The target is acylphosphatase from Apilactobacillus.

Target sequence: MSNKSINVIVKGIVQGVGYRVTVKRIANELNIVGTVQNLKNGNVKIVAAGNSNKIEKFITLIKNNPTPFSKVDDISIESNYQNNNKYSDFKIII

Starting Fv, numbered sequentially along each chain: VH: EVQLVQSGAEVKKPGASVKVSCKASGYTFTSYPMHWVRQAPGQGLEWIGGILIILGITVYRRKFQGRVTMTADTSTSTVYMELSSLRSEDTAVYYCARLSSLDFIDVWGQGTLVTVSS VL: DVQVTQSPSSLSASVGDRVTITCRSSQSDLDSNGNNILSWYLHKPGKAPQLLIYEATNRASGVPDRFSGSGSGTDFTLTISSLQPEDFATYYCMQYDYSRITFGQGTKVEIK

The two are predicted to dock like this:
Amino acid sequence: MSNKSINVIVKGIVQGVGYRVTVKRIANELNIVGTVQNLKNGNVKIVAAGNSNKIEKFITLIKNNPTPFSKVDDISIESNYQNNNKYSDFKIII
Amino acid sequence: EVQLVQSGAEVKKPGASVKVSCKASGYTFTSYPMHWVRQAPGQGLEWIGGILIILGITVYRRKFQGRVTMTADTSTSTVYMELSSLRSEDTAVYYCARLSSLDFIDVWGQGTLVTVSS
Amino acid sequence: DVQVTQSPSSLSASVGDRVTITCRSSQSDLDSNGNNILSWYLHKPGKAPQLLIYEATNRASGVPDRFSGSGSGTDFTLTISSLQPEDFATYYCMQYDYSRITFGQGTKVEIK
Repeated sequence: MSNKSINVIVKGIVQGVGYRVTVKRIANELNIVGTVQNLKNGNVKIVAAGNSNKIEKFITLIKNNPTPFSKVDDISIESNYQNNNKYSDFKIII
Repeated sequence: EVQLVQSGAEVKKPGASVKVSCKASGYTFTSYPMHWVRQAPGQGLEWIGGILIILGITVYRRKFQGRVTMTADTSTSTVYMELSSLRSEDTAVYYCARLSSLDFIDVWGQGTLVTVSS
Repeated sequence: DVQVTQSPSSLSASVGDRVTITCRSSQSDLDSNGNNILSWYLHKPGKAPQLLIYEATNRASGVPDRFSGSGSGTDFTLTISSLQPEDFATYYCMQYDYSRITFGQGTKVEIK
């Protein structure tokens, strides 16, 4: 199994609905490191690095409305090998 | 100025229902979830539930499931909380509370005292 | 189930004292090095609760600089550096998770 690192932009009803804390919980359960932050335009940015199988599961969970009030309308994912080894845990950036 | 203005105090008998209103002004009503929190005498703050107004989706604390209904009227920018089968322990001050985009309560209503007495 | 435990439940202190209130989340997915979405509120009888601290460390507008928040992961602290007569109140921490709100049980601060 190879490691994978991604940058993700999430669009929808994803701020003020407990999304960031839930993303952090999912990342920790899957041993994924990186960050999550609210963007000024209402989107959420996620940086995630970990095992490729775990990253695929992470993507599935974060897009399938992980909180009762969240609604993911669109998700944009790109690989970012520069993030490998940058993080030792998963943090919410303010 | 953002404001949440609640309906006035209520006195109810056990077994009755109460419907408290919370009128919002000064912001786009559908852009923020609304939550309800109460405080009984000598007790701490207790979350009751919330409503995602734009989609009409509600989440209730398990303790209140089956007795509480939260609704919103976008034409009047008003949220309602109805609590049924009232008991004396439901005597409390009830607050509506707006949830900010940063996941904290940034605006509170003034509170509505509901008294349940025989 | 998320639980949020405050300590102490009450305290008595003099004007000018440094007061520390702690809040611990039972949530196992919180770790020691991340920021968490935790806020602190002040509540006086007959008034609506008042936001003091959001995002664990950020002081809300109009809140005096004697109030500060710190911590991450599962352990958070509210500090009042020099207690004033108007600071007697009950203090609550709050966590918002899964579109659900959890309050700590409260800390009553009494000023002598």

Every structure and outcome here reflects a computed view of the interface, not a lab measurement.

## Variant 1: VH Val59Trp, VL Ile37Asp

VH Val59Trp with VL Ile37Asp yields a far looser predicted binder than the parent. Val59 sat against target Pro68 and Phe69, and Ile37 against target Arg20, Val21 and Ile92. The variant has no reliable pose, so crowding by tryptophan and burial of aspartate's charge are only possible explanations.

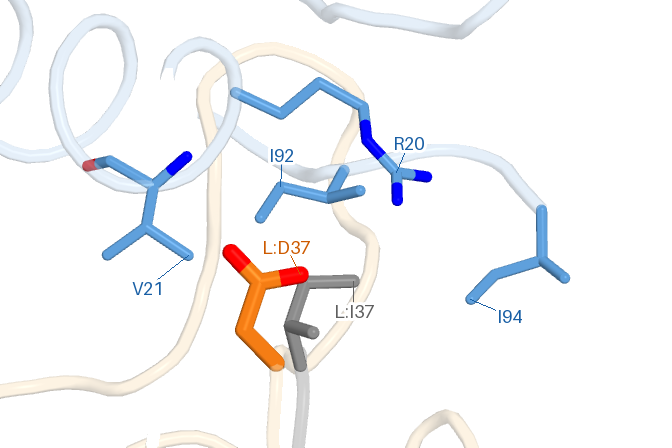
VL Ile37Asp overlaid on the parent's pose, with the old side chain gray, the new one orange, and target Arg20, Val21 and Ile92 blue. These views use one predicted model apiece and draw its polar contacts as dashes; the description keeps to bonds found in a majority of the models.

## Variant 2: VL Asn35Val, VL Tyr98Trp

Versus the parent, VL Asn35Val plus Tyr98Trp is predicted to be much weaker. Asn35 hydrogen-bonded to the backbone of target Ile92, while Tyr98 touched target Thr22 and Arg25 and hydrogen-bonded to the latter. The new complex is too uncertain to read contacts from.

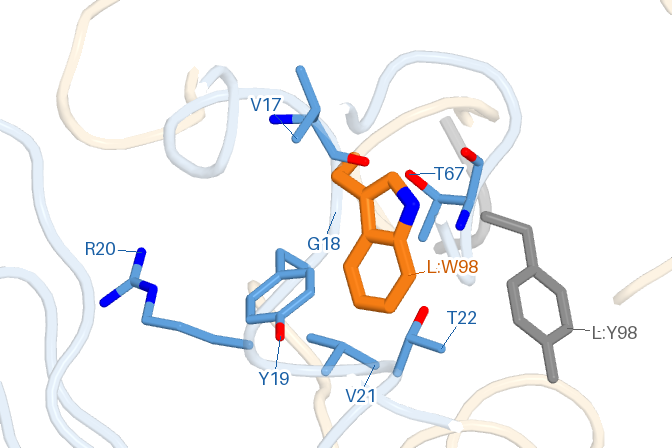
VL Tyr98Trp overlaid on the parent's pose, with target Val21, Thr22 and Thr67.

## Variant 3: VL Asn35Val

With VL Asn35Val alone, the Fv is expected to bind about equally well. Valine packs against target Ile92 and makes a backbone hydrogen bond to it, while VL Asp29 loses its bond to target Asn28. The parent stays, and this result points to Tyr98Trp as the likely problem in variant 2.

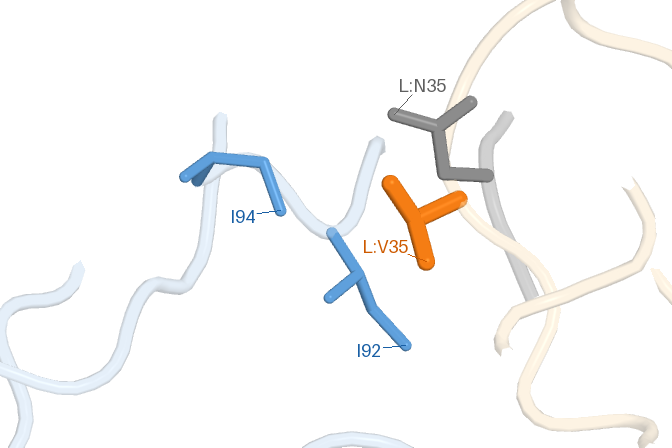
VL Asn35Val with target Ile92 and Ile94.

## Variant 4: VL Asp31Tyr

VL Asp31Tyr gives a far looser binder in the prediction. Asp31, in CDR-L1, had no steady target contact, and the variant cannot be placed reliably, so contacts don't explain the drop.

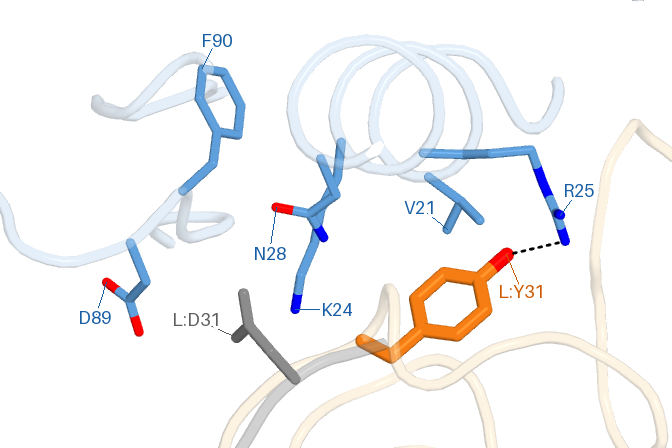
VL Asp31Tyr with target Val21, Lys24 and Arg25.

## Variant 5: VL Ile37Asp, VL Ser99Trp

Against the parent, VL Ile37Asp plus Ser99Trp is modelled as much weaker. Ser99, in CDR-L3, hydrogen-bonded to target Thr67 and the backbones of Val17 and Phe69, a network that tryptophan probably cannot reproduce. No dependable pose emerges, and since Ile37Asp also featured in variant 1, either mutation could be responsible.

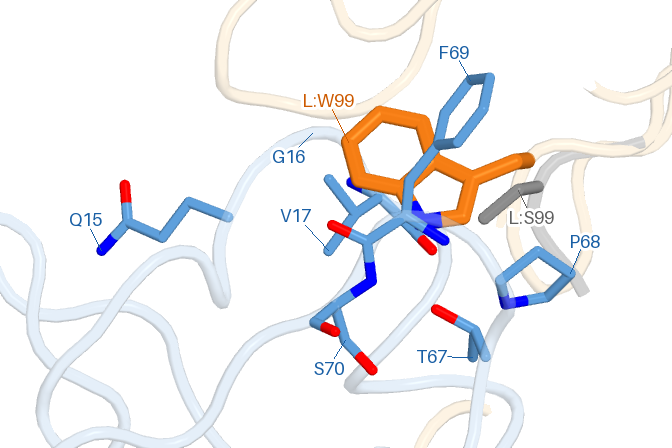
VL Ser99Trp overlaid on the parent's pose, with target Val17, Thr67 and Phe69.

## Variant 6: VH Leu52Tyr

If VH Leu52Tyr is made, predicted binding is far worse. Leu52, in CDR-H2, rested on target Ile13 and Phe69. The variant's placement is uncertain, but this hydrophobic patch may lack room for a longer, rigid side chain with a polar tip.

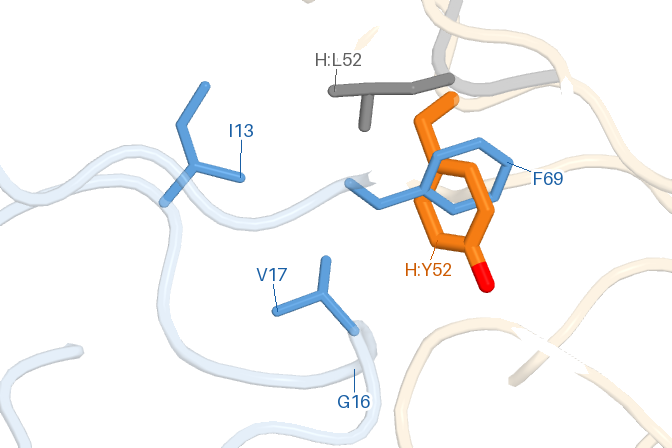
VH Leu52Tyr overlaid on the parent's pose, with target Ile13 and Phe69.

## Variant 7: VL Ile37Met, VL Tyr98Phe

VL Ile37Met with Tyr98Phe yields a binder computed to match the parent, which stays. Methionine keeps isoleucine's contacts with target Arg20, Val21 and Ile92, suggesting that nonpolar character matters more here than exact shape. Phenylalanine lacks the hydroxyl that bonded to target Arg25 and only grazes the surface, so that bond looks dispensable.

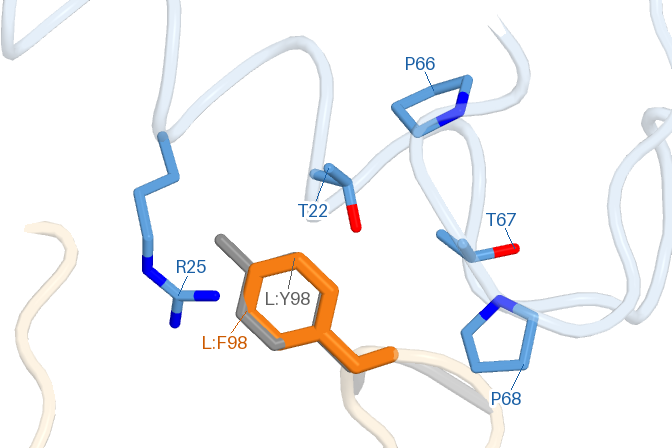
VL Tyr98Phe with target Thr22, Arg25 and Pro68.

## Variant 8: VH Leu99Tyr, VL Asp31Arg

Compared with the parent, VH Leu99Tyr plus VL Asp31Arg is a far weaker predicted binder. Leu99, in CDR-H3, lay against target Gly16. Tyrosine might crowd that loop, or arginine might be repelled by target Lys24 and Arg25, but there is no trustworthy pose to check.

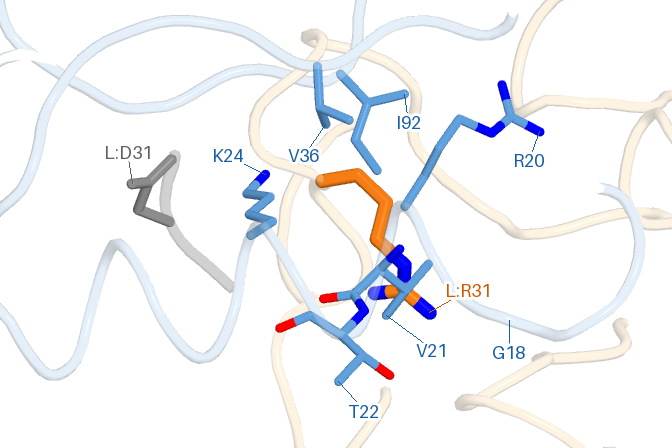
VL Asp31Arg overlaid on the parent's pose, with target Arg20, Val21 and Lys24.

## Variant 9: VH Leu99Met, VL Asp31Tyr

With VH Leu99Met and VL Asp31Tyr, the Fv is expected to bind better, and it becomes the parent. Flexible Met99 keeps the contact with target Gly16. Tyr31 now packs against target Val21 and hydrogen-bonds to Arg25, while VL Asp29 gives up its salt bridge to that arginine and its bond to target Asn28.

Asp31Tyr alone was strongly unfavorable, so its effect apparently depends on Met99. The contacts don't show why, and Leu99Met is untested alone.

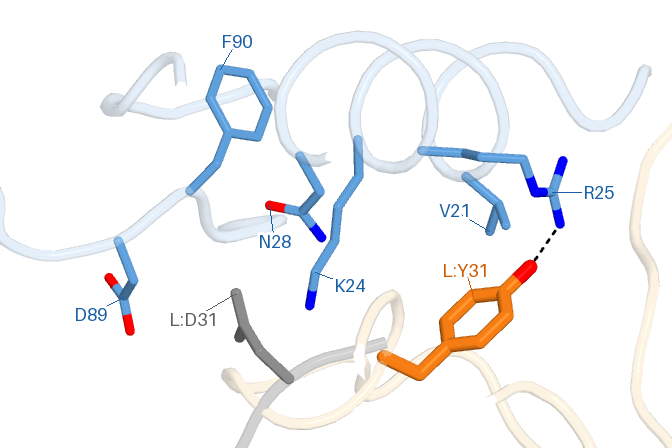
VL Asp31Tyr with target Val21, Arg25 and Asn28.

## Variant 10: VH Pro33Val, VL Ser32Tyr

VH Pro33Val with VL Ser32Tyr yields a tighter predicted binder, and both carry forward. Valine, like proline, rests on target Phe69. Tyr32 reaches target Arg25, where serine had no steady contact. Elsewhere, VL Tyr96 gains packing on target Gly18 and VH Leu55 loses it on target Lys71. An aromatic ring against arginine is a plausible benefit, but neither mutation is isolated.

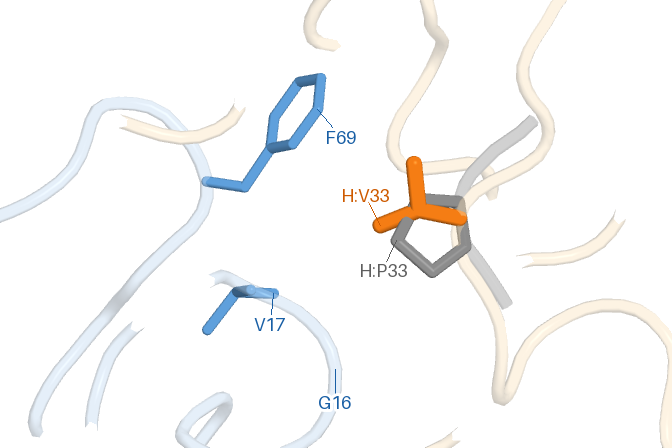
VH Pro33Val with target Gly16, Val17 and Phe69.

## Variant 11: VL Tyr32Glu, VL Tyr98Leu

Versus the parent, VL Tyr32Glu plus Tyr98Leu is predicted to be about as good and is not kept. Both tyrosines leaned on target Arg25, whereas Glu32 has no steady contact and Leu98 only brushes the target. That argues against either ring being essential.

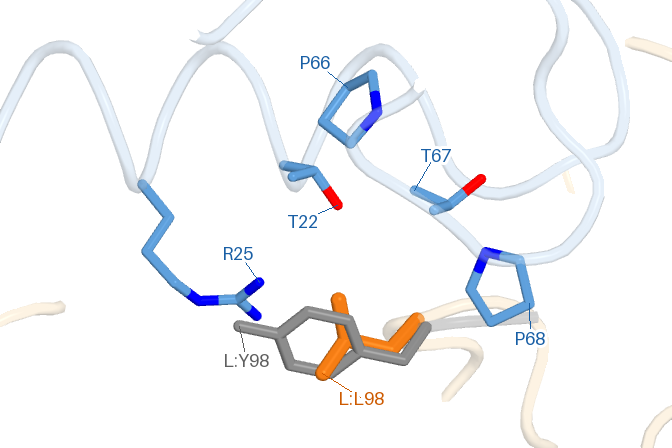
VL Tyr98Leu with target Thr22, Arg25 and Pro68.

## Variant 12: VH Ser101Lys

If VH Ser101Lys is made, modelled binding improves, giving a new parent. This CDR-H3 position keeps its backbone hydrogen bonds to target Gly16 and Asn38, and lysine adds packing against target Gln15. No salt bridge appears, so the gain may owe more to length than to charge.

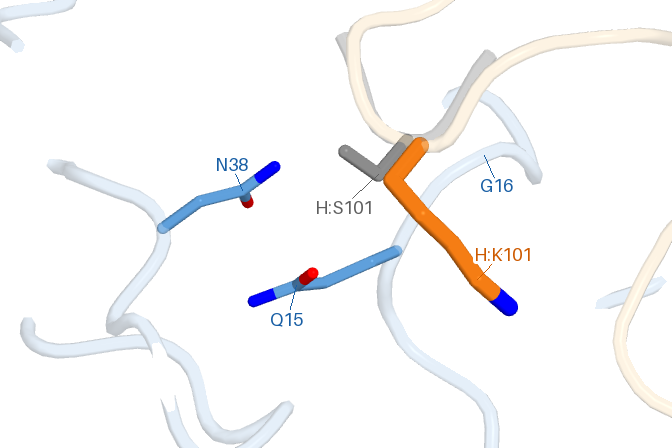
VH Ser101Lys with target Gln15, Gly16 and Asn38.

## Variant 13: VH Leu102Ser

VH Leu102Ser produces a tighter computed binder and is kept. Both residues hydrogen-bond to target Arg20 through their backbone. Meanwhile, VL Glu55 trades its salt bridge with that arginine for packing on target Ile94. Leucine's side chain made no steady target contact, so a small polar residue may let the neighboring loops settle better.

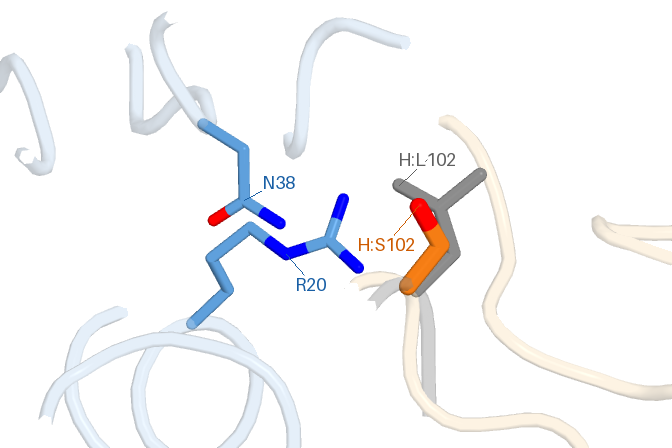
VH Leu102Ser with target Arg20 and Asn38.

## Variant 14: VL Gly34Val

Next to the parent, VL Gly34Val is predicted to be roughly as strong and is not adopted. Both glycine and valine merely skim target Lys24, so the extra bulk in CDR-L1 finds no new partner.

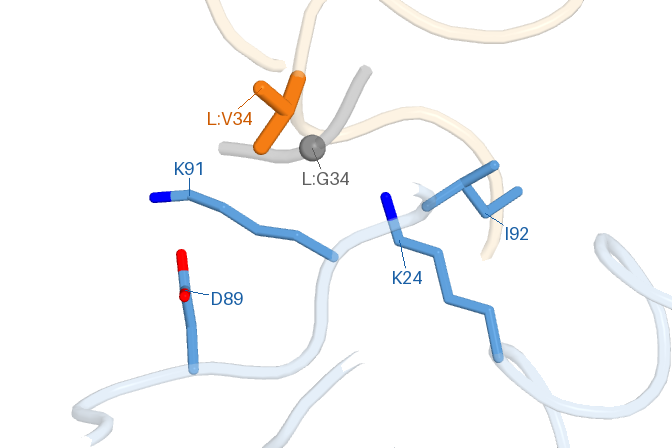
VL Gly34Val with target Lys24, Lys91 and Ile92.

## Variant 15: VL Glu55Ile, VL Tyr98Arg

With VL Glu55Ile and Tyr98Arg, expected binding is about the same, and the parent stays. Isoleucine preserves the contact with target Ile94. Arg98 replaces packing and a hydrogen bond to target Arg25 with a nearby like charge, whose repulsion may be small or offset by Ile55.

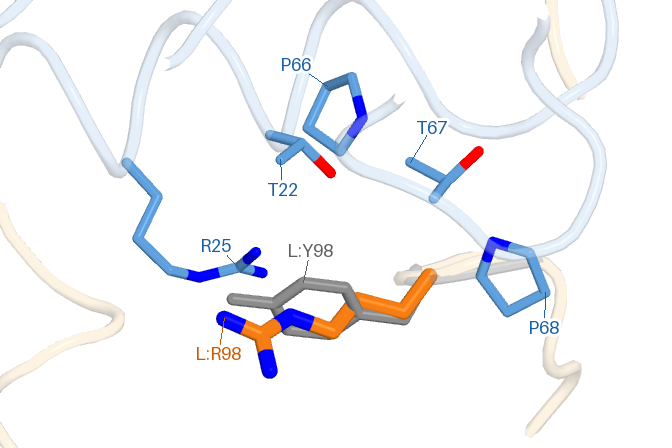
VL Tyr98Arg with target Thr22, Arg25 and Pro68.

## Variant 16: VL Glu55Trp

VL Glu55Trp yields a looser predicted binder and is dropped. Glutamate, in CDR-L2, touched target Ile94, and tryptophan also reaches target Arg20 and Ile92. However, VH Ser102 loses its bond to target Arg20, and VL Ile37 and Tyr96 lose packing on target Ile92 and Gly18, respectively. The large ring seems to gain contacts at its neighbors' expense.

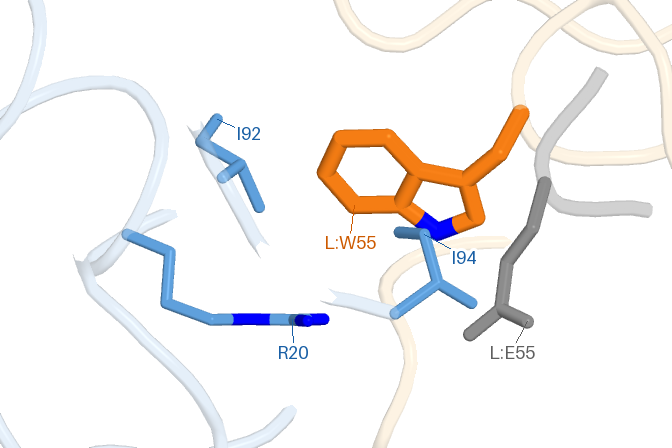
VL Glu55Trp with target Arg20, Ile92 and Ile94.

## Variant 17: VH Thr58Ser

Versus the parent, VH Thr58Ser is modelled as about equally good and is not retained. Either residue has only a glancing contact with target Phe69, so threonine's methyl group probably contributes little.

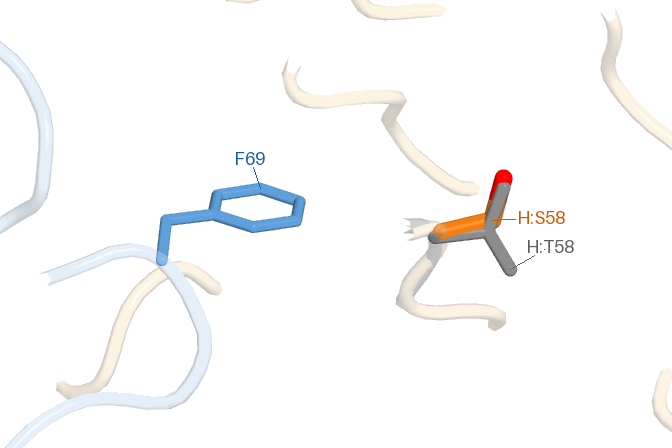
VH Thr58Ser with target Phe69.

## What the predictions favor

The best design is variant 13, predicted to bind far better than the start. It carries VH Pro33Val, Leu99Met, Ser101Lys and Leu102Ser, plus VL Asp31Tyr and Ser32Tyr.

Final sequence: VH: EVQLVQSGAEVKKPGASVKVSCKASGYTFTSYVMHWVRQAPGQGLEWIGGILIILGITVYRRKFQGRVTMTADTSTSTVYMELSSLRSEDTAVYYCARMSKSDFIDVWGQGTLVTVSS VL: DVQVTQSPSSLSASVGDRVTITCRSSQSDLYYNGNNILSWYLHKPGKAPQLLIYEATNRASGVPDRFSGSGSGTDFTLTISSLQPEDFATYYCMQYDYSRITFGQGTKVEIK

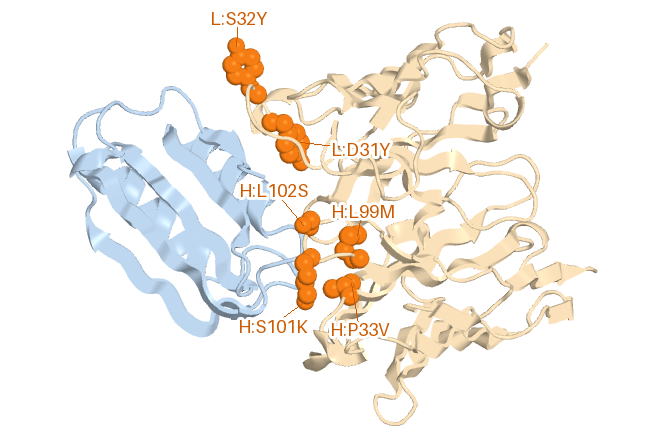
The final complex, with the target pale blue, the binder pale orange, and side chains that differ from the start as orange spheres.

The predictions favor hydrogen bonds to the backbone of the target's Gly16–Gly18 loop, supplied by VH Asp103, VL Tyr96, VL Ser99 and the backbone of VH Lys101. Around these, they prefer flexible methionine at VH 99 (tested with VL Tyr31), a long side chain at VH 101 and a small polar one at VH 102.

Target Phe69 suits aliphatic partners: VH Val33, Leu52, Ile57 and Val59. Target Val21 and Ile92 likewise suit isoleucine or methionine at VL 37. Target Arg20 and Arg25 pair with acidic VH Asp103 and VL Asp97, though neither aspartate was varied. VL Tyr31 and Tyr32 arrived in favorable pairs but show no steady contacts in the final model, so their roles are uncertain.

The predictions disfavor larger aromatics at VH 52 and VL 55, and probably tryptophan at VL 98. Aspartate at VL 37, arginine at VL 31 and bulky rings at VH 59, VH 99 and VL 99 are also suspect, although each was seen only alongside another mutation.